# Engineering a minibinder against a DUF7662 domain-containing protein

The target is a DUF7662 domain-containing protein from Alphaproteobacteria.

Target sequence: MSREALMRDAARRGKYAPLYRHLDQMRGDEWATTFRELEQILGFRLPNSARLYRPWWANDVKSGHSQSMAWSMAGWKTGNVDLDAETLEFRRDKR

Starting binder: PSSISDLSSEDREELRRLMREAAEAVERGSPEERRRAVLRFLDKVSELFGIVFSERAKERLIEGMADDIEFLYGLLESDPEPAREYAAQ

A model of the two together, with the target as the first chain:
């Protein structure tokens, strides 16, 4: 199994799999959303670190964080994270 | 040590065990059990890496989820400077 296939499998099986599935099925290149909408998609509260530590939203997959694996393996990246407004954007990752 | 990979295998095993105990305690433990397990884990991180946790960071972790514990652990696996920043906030 390739490294990418292993990473995608991890994203599909992890705690953030509902976000992976939502993003994988989306059309378009941009999605502006809120922490509340993400929690509705996920079915659970975002962890405290997501609300209090902006780099929680970083697009780094090499650290193995399940949240970044979920959106990155679905082909998206975060941007414009606003912890005060509790908003962010997802944009399709155009490599 | 600059990351978990620089630890002896004994210290790595103990740190991982403490991380797992803290993650379990925040999900399923009593308030006393979660505080004790989280603080034990953080004390070990401080001992091994010289990281100082603010009271805010401690409460974020004690009152948080297993994901919060695992997030900190993941920072230590790659590069402790983000972990130091996390601990200071």
């Amino acid at each position: 199994m390739s490294r990418e296939a292993l990473m995608r499998d991890a994203a599909r099986r992890g705690k953030y799999a509902p976000l992976y599935r939502h993003l994988d099925q989306m059309r378009g290149d941009e999605w502006a959303t809120t922490f509340r909408e993400l929690e509705q998609i996920l079915g659970f509260r975002l962890p405290n670190s997501a609300r209090l530590y902006r780099p929680w939203w970083a697009n780094d997959v090499k650290s193995g964080h399940s949240q970044s694996m979920a959106w990155s393996m679905a082909g998206w990246k975060t941007g414009n994270v606003d912890l005060d407004a509790e908003t962010l954007e997802f944009r399709r990752d155009k490599r | 040590p600059s990351s978990i990979s620089d630890l002896s295998s004994e210290d790595r095993e103990e740190l991982r065990r403490l991380m797992r105990e803290a993650a379990e305690a925040v999900e399923r433990g009593s308030p006393e059990e979660r505080r004790r397990a989280v603080l034990r884990f953080l004390d070990k991180v401080s001992e091994l890496f010289g990281i100082v946790f603010s009271e805010r960071a401690k409460e974020r972790l004690i009152e948080g989820m297993a994901d919060d514990i695992e997030f900190l652990y993941g920072l230590l696996e790659s590069d402790p400077e983000p972990a130091r920043e996390y601990a200071a906030q």

All structures and binding outcomes here are computed predictions, not measurements.

## Asp68→Tyr and Pro82→Val

With Asp68→Tyr and Pro82→Val, predicted affinity is far lower than the starting binder's. The variant has no reliable bound structure. Asp68, in binder helix 4, normally hydrogen-bonds to the target's Asn48 and Ser49, while Pro82, in helix 5, bonds through its backbone to target Tyr53. Bulky tyrosine probably disrupts the aspartate's network, though either swap could contribute.

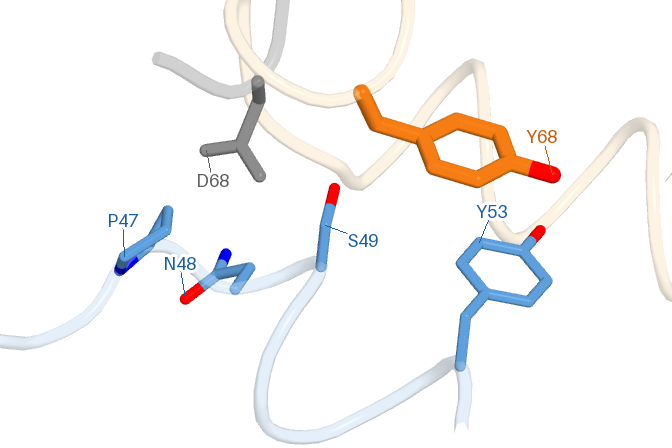
Asp68→Tyr, with the old side chain gray, the new one orange, and target Pro47, Asn48, Ser49 and Tyr53 blue. Dashes in these pictures mark polar contacts in a single prediction; a bond that most other predictions lack is treated as absent in the text.

## Phe71→Ile and Gly74→Ala

Introduced into helix 4, Phe71→Ile and Gly74→Ala are a major setback for predicted binding. No convincing complex emerges. Phe71 ordinarily rests against target Tyr53, Trp56 and His65, and Gly74 grazes that histidine. Isoleucine may fit this aromatic cluster poorly, or alanine's methyl group may crowd it.

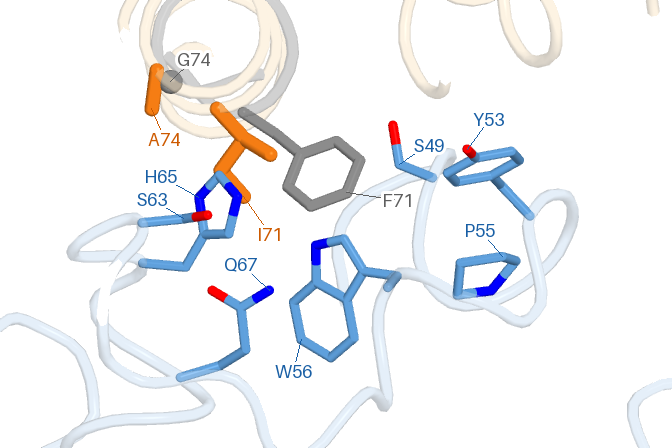
Phe71→Ile and Gly74→Ala, overlaid on the earlier pose near target Tyr53, Trp56 and His65.

## Asp67→Ser and Phe71→Ala

Under Asp67→Ser and Phe71→Ala, modelled binding is much worse, and the binder's placement becomes uncertain. Asp67, in helix 4, normally forms a salt bridge with target Lys15 and a hydrogen bond with target Tyr16. Serine gives up the charge and alanine the aromatic ring, so either loss could matter.

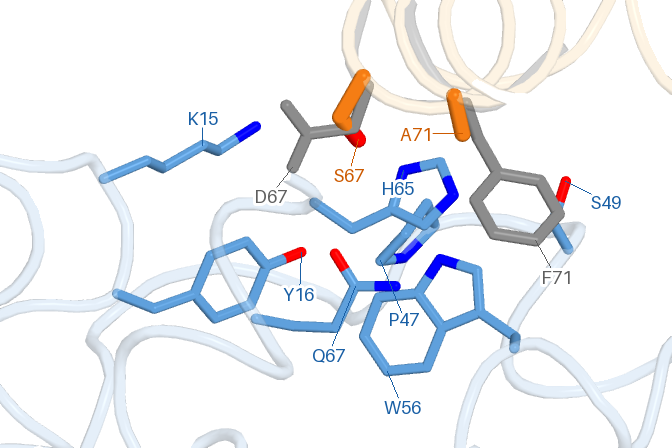
Asp67→Ser and Phe71→Ala, overlaid on the earlier pose near target Lys15, Tyr16 and Trp56.

## Arg16→Ala and Pro82→Glu

If the binder takes on Arg16→Ala and Pro82→Glu, its engagement is expected to be enhanced. Glu82 keeps the backbone bond to target Tyr53 and adds packing and a side-chain hydrogen bond there, while binder Ser78 settles against target Ser63. Glutamate's reach and polarity plausibly help, although position 16, in helix 1 without lasting target contact, may contribute indirectly. Both swaps enter the working design.

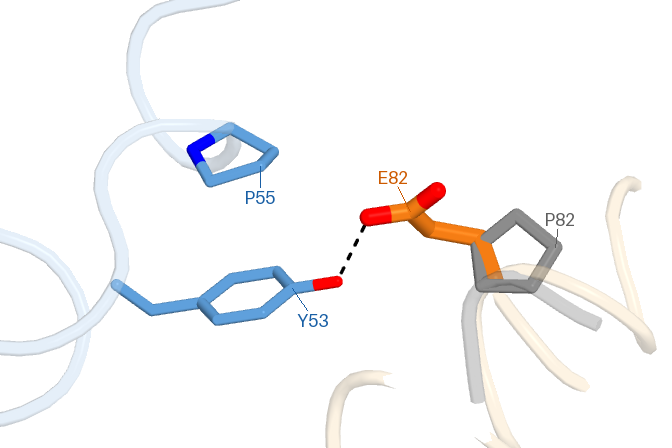
Pro82→Glu beside target Tyr53 and Pro55.

## Gly64→Asp

The Gly64→Asp variant's computed affinity is far lower than the working design's. The loop glycine only brushes target Asn48, yet its replacement leaves no dependable pose. The loop may need glycine's small size or unusual backbone freedom.

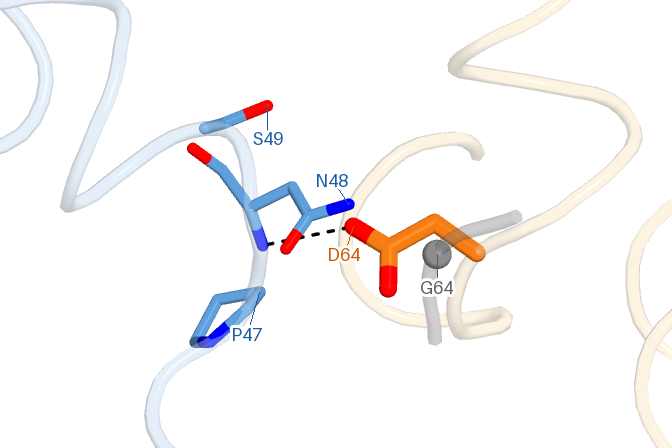
Gly64→Asp beside target Pro47, Asn48 and Ser49.

## Arg60→Lys and Tyr86→Leu

Together, Arg60→Lys and Tyr86→Leu are a large setback for predicted binding. In helix 3, Lys60 keeps the backbone bond to target Asn48 but stops packing against it. In helix 5, Leu86 still touches target Tyr53 but, lacking a hydroxyl, cannot hydrogen-bond to target Ser49. Either loss might loosen the interface.

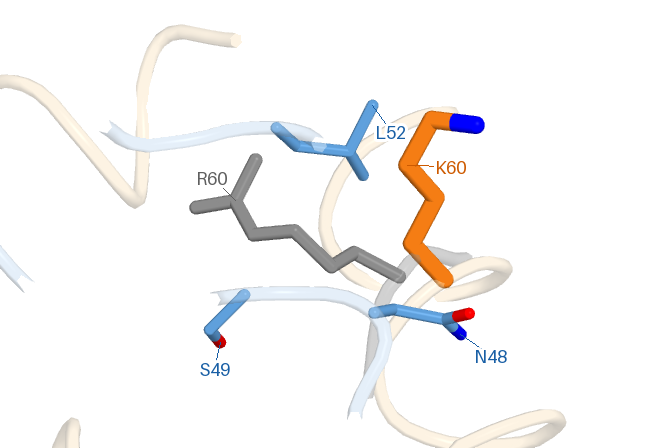
Arg60→Lys beside target Asn48, Ser49 and Leu52.

## Met65→Asp and Glu82→Leu

Under Met65→Asp and Glu82→Leu, computed binding is much worse. Loop residue 65 still lies against target Pro47, but Leu82 loses its hydrogen bonds to target Tyr53 and hardly reaches it. That loss is a plausible cause, although the new charge at 65 could also be costly.

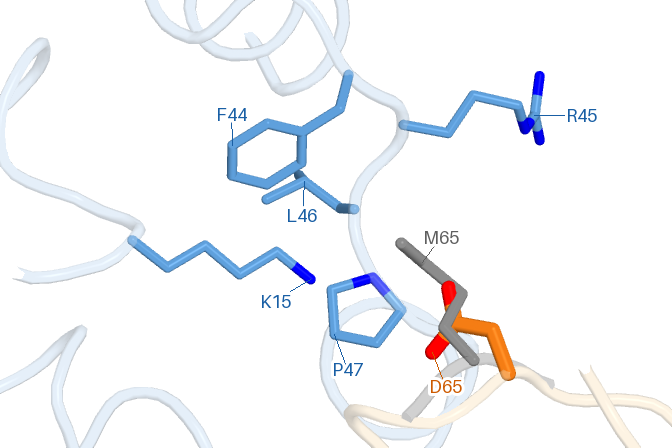
Met65→Asp beside target Lys15, Arg45 and Pro47.

## Met65→Gln

If the binder takes on Met65→Gln, its engagement is predicted to strengthen. Glutamine preserves methionine's packing against target Pro47 and adds hydrogen bonds to the target's Lys15 and Arg45 backbone. Its amide apparently satisfies polar groups that the similarly sized methionine leaves unused. The swap is kept.

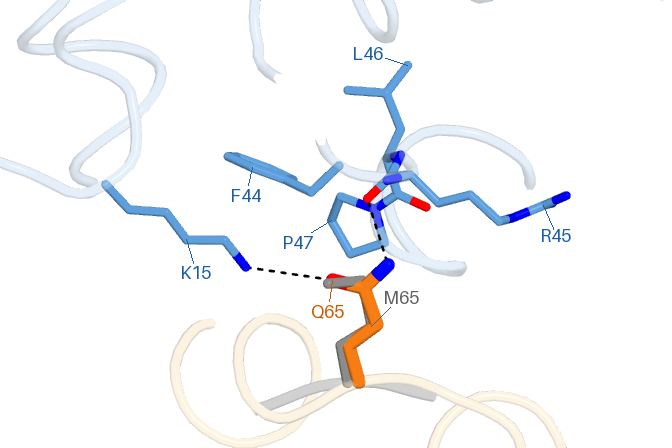
Met65→Gln beside target Lys15, Arg45 and Pro47.

## Leu42→Val, Glu77→Arg, Ser78→Gly and Glu81→Ala

With Leu42→Val, Glu77→Arg, Ser78→Gly and Glu81→Ala, predicted affinity is higher. In helix 4, the long Arg77 hydrogen-bonds to the backbone of target Ser63, whereas glutamate made no lasting contact. Gly78 surrenders serine's bond to that residue, and binder Asp79 gains packing against target Lys62. Binder positions 42 and 81 remain off the interface. No single swap can be credited, and all four carry forward.

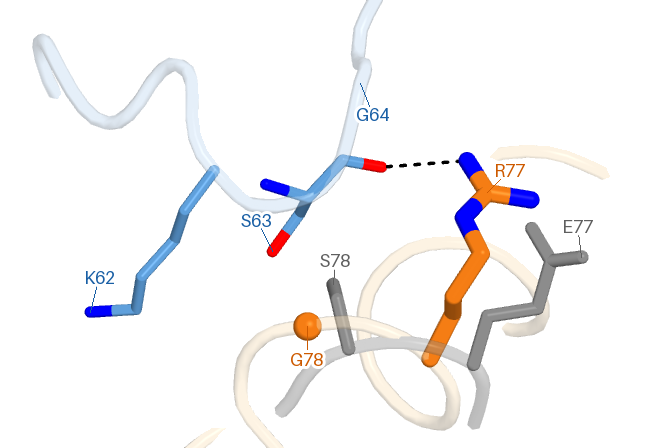
Glu77→Arg and Ser78→Gly beside target Lys62, Ser63 and Gly64.

## Arg60→Gln, Arg77→Ser, Glu85→Tyr and Gln89→Tyr

Introduced together, Arg60→Gln, Arg77→Ser, Glu85→Tyr and Gln89→Tyr are a severe setback for modelled binding. Gln60 loses packing against target Asn48, and the short Ser77 loses the bond to target Ser63. Tyr85 leans on target Tyr53, while position 89 shifts from there to target Leu52. The added rings apparently fail to compensate for the missing arginines.

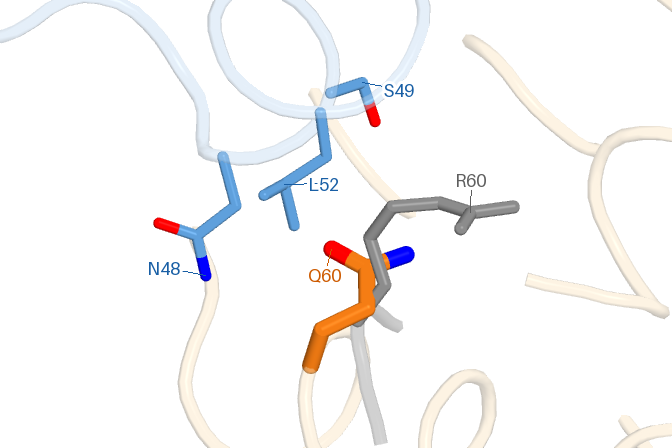
Arg60→Gln beside target Asn48, Ser49 and Leu52.

## Val45→Ile

Under Val45→Ile, predicted binding is worse. Neither residue at this helix 2 position steadily touches the target, yet binder Glu82 loses a hydrogen bond to target Tyr53, and binder Asp79 its packing against target Lys62. The larger side chain may nudge the binder's helices.

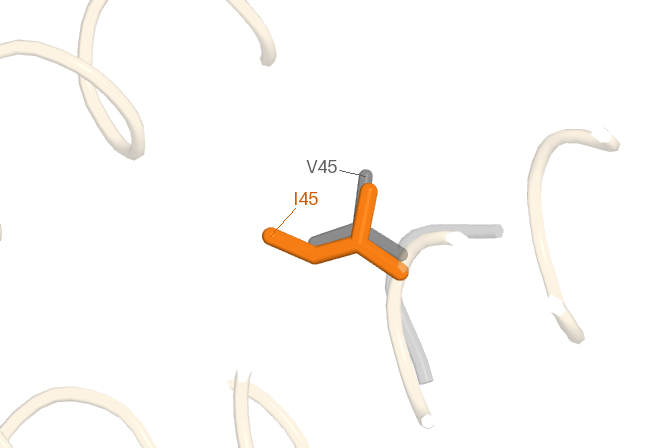
Val45→Ile, with no target residue close enough to show.

## Tyr86→Leu

If the binder takes on Tyr86→Leu alone, its engagement is expected to be greatly impaired. Leucine retains contact with target Tyr53 but loses the hydrogen bond and packing with target Ser49. Binder Glu63 and Leu75 also release target Asn48 and His65, respectively, while binder Phe71 gains packing. Tyrosine's hydroxyl and ring seem to steady the wider interface, and their loss could suffice to explain the earlier round with Arg60→Lys.

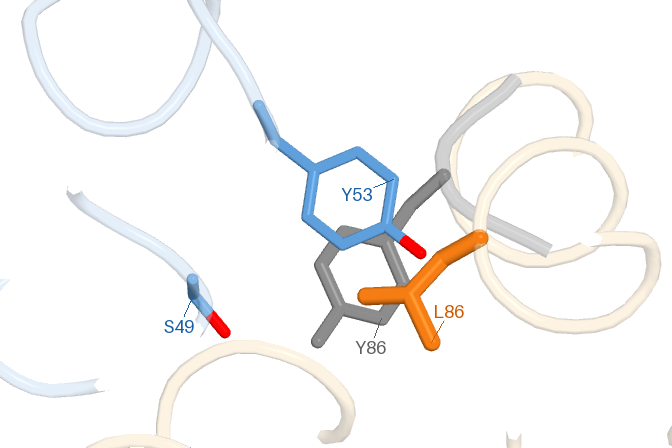
Tyr86→Leu beside target Ser49 and Tyr53.

## Asp68→Leu, Asp79→Glu, Tyr86→Glu and Gln89→Asn

With Asp68→Leu, Asp79→Glu, Tyr86→Glu and Gln89→Asn, computed affinity is far lower, and no trustworthy complex results. Replacing Asp68 and Tyr86 removes the side chains that hydrogen-bond to target Ser49. This probably outweighs the conservative loop swaps at Asp79, which pairs with target Lys62, and Gln89, which touches target Tyr53, but the effects cannot be separated.

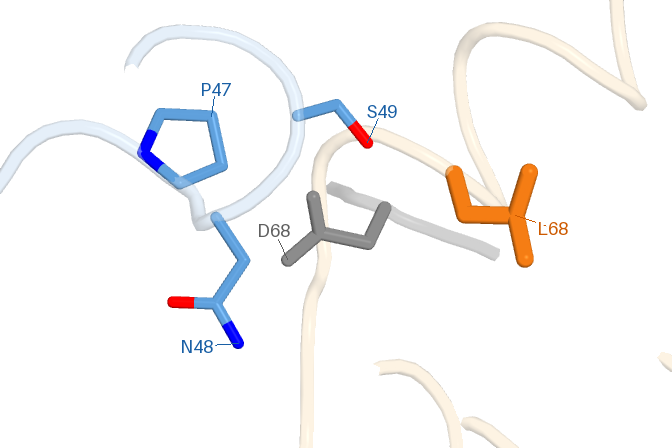
Asp68→Leu, overlaid on the earlier pose near target Pro47, Asn48 and Ser49.

## Arg12→Gln

Introduced into helix 1, Arg12→Gln is roughly neutral for predicted binding. Neither side chain makes lasting target contact. Binder Asp79 stops packing against target Lys62, suggesting that this packing matters little. The working design keeps Arg12.

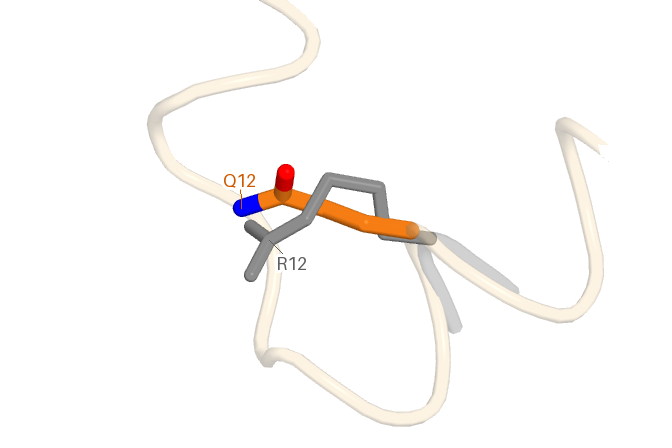
Arg12→Gln, with no target residue close enough to show.

## Asp68→Phe

Under Asp68→Phe, modelled binding is much worse, with no well-defined pose. Aspartate's compact carboxylate accepts hydrogen bonds from the target's Asn48 and Ser49 backbone and Ser49 hydroxyl, which a bulky, nonpolar ring cannot replace. This lone swap suggests that losing aspartate also hurt the Tyr68 and Leu68 variants.

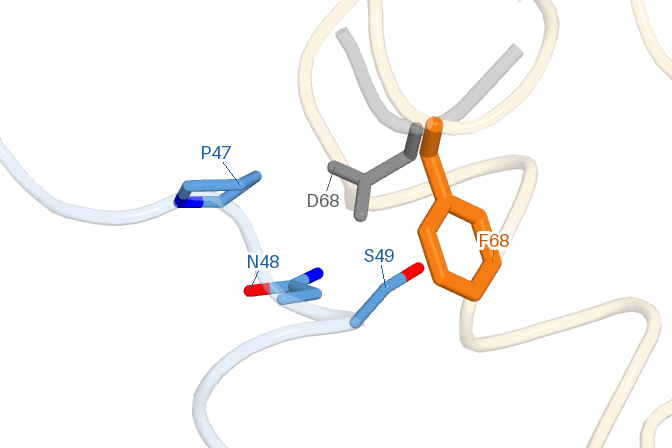
Asp68→Phe, overlaid on the earlier pose near target Pro47, Asn48 and Ser49.

## Gly64→Leu and Gly78→Asp

If the binder takes on Gly64→Leu and Gly78→Asp, its engagement is predicted to weaken sharply. The variant cannot be placed reliably. Gly64 normally skims target Asn48, and Gly78 target Lys62 and Ser63. Either new side chain might cause crowding, though the Gly64→Asp round casts suspicion on position 64.

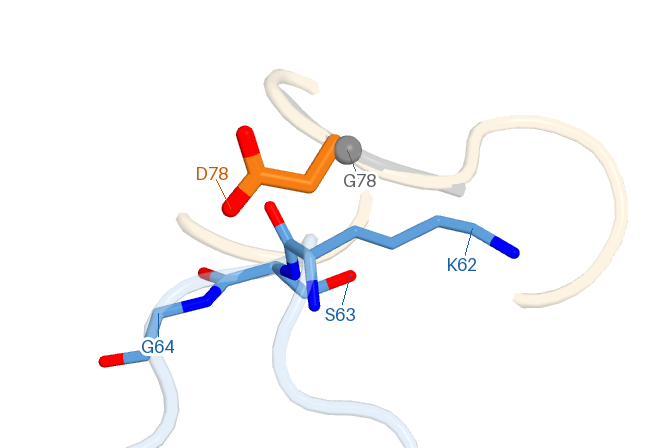
Gly78→Asp, overlaid on the earlier pose near target Lys62 and Ser63.

## Glu63→His, Asp67→Val, Gly78→Glu and Glu85→Met

With Glu63→His, Asp67→Val, Gly78→Glu and Glu85→Met, predicted affinity is far lower, and the bound arrangement is unresolved. Valine cannot reproduce Asp67's polar bonds to target Lys15 and Tyr16. That is a likely but unproven cause, since binder Glu63 holds target Asn48 only through backbone, and binder Gly78 and Glu85 scarcely meet the target.

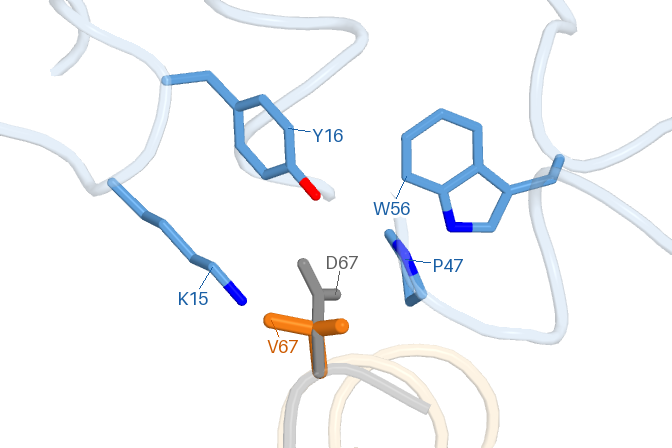
Asp67→Val, overlaid on the earlier pose near target Lys15, Tyr16 and Pro47.

## Glu82→Gln

Introduced into helix 5, Glu82→Gln is an essentially neutral change for computed binding. Glutamine keeps the backbone and side-chain hydrogen bonds to target Tyr53 and packs against it, suggesting that hydrogen bonding matters more here than charge. The working design retains Glu82.

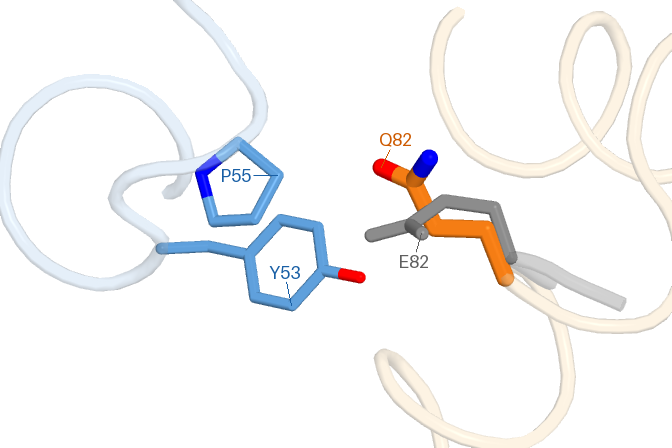
Glu82→Gln beside target Tyr53 and Pro55.

## The resulting design

The best design combines Arg16→Ala, Leu42→Val, Met65→Gln, Glu77→Arg, Ser78→Gly, Glu81→Ala and Pro82→Glu. Its interface is confidently modelled, and its predicted binding is far better than the starting binder's.

Final sequence: PSSISDLSSEDREELARLMREAAEAVERGSPEERRRAVLRFVDKVSELFGIVFSERAKERLIEGQADDIEFLYGLLRGDPAEAREYAAQ

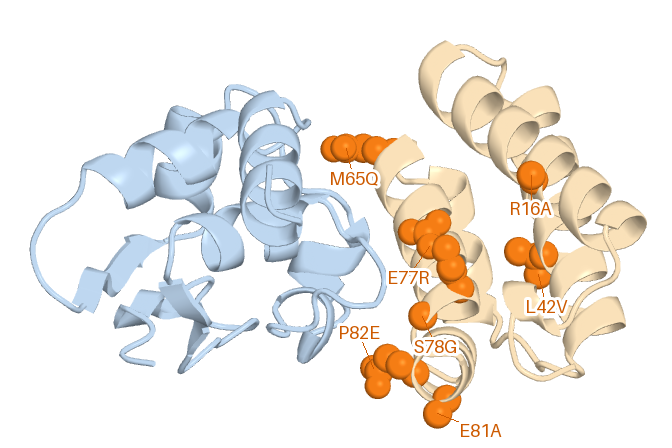
The final complex, with the target pale blue, the binder pale orange and changed side chains as orange spheres.

## What this target wants

The predictions favor a binder built around target Pro47, Asn48, Ser49 and Tyr53. Single swaps give the clearest support to a compact carboxylate at binder position 68, tyrosine at 86, glycine at 64 and a long, neutral amide at 65.

Combined swaps suggest, less firmly, an aromatic ring at 71 for the target's Tyr53, Trp56 and His65, an acid at 67 for target Lys15, and arginine at 77 to reach target Ser63. At binder position 82, glutamate and glutamine serve about equally as hydrogen-bonding partners for target Tyr53.

The predictions disfavor bulky or nonpolar replacements for binder Asp68, added side chains at 64, and aliphatic substitutes for the rings at 86 and probably 71. Even away from the interface, extra bulk at binder position 45 is expected to weaken binding.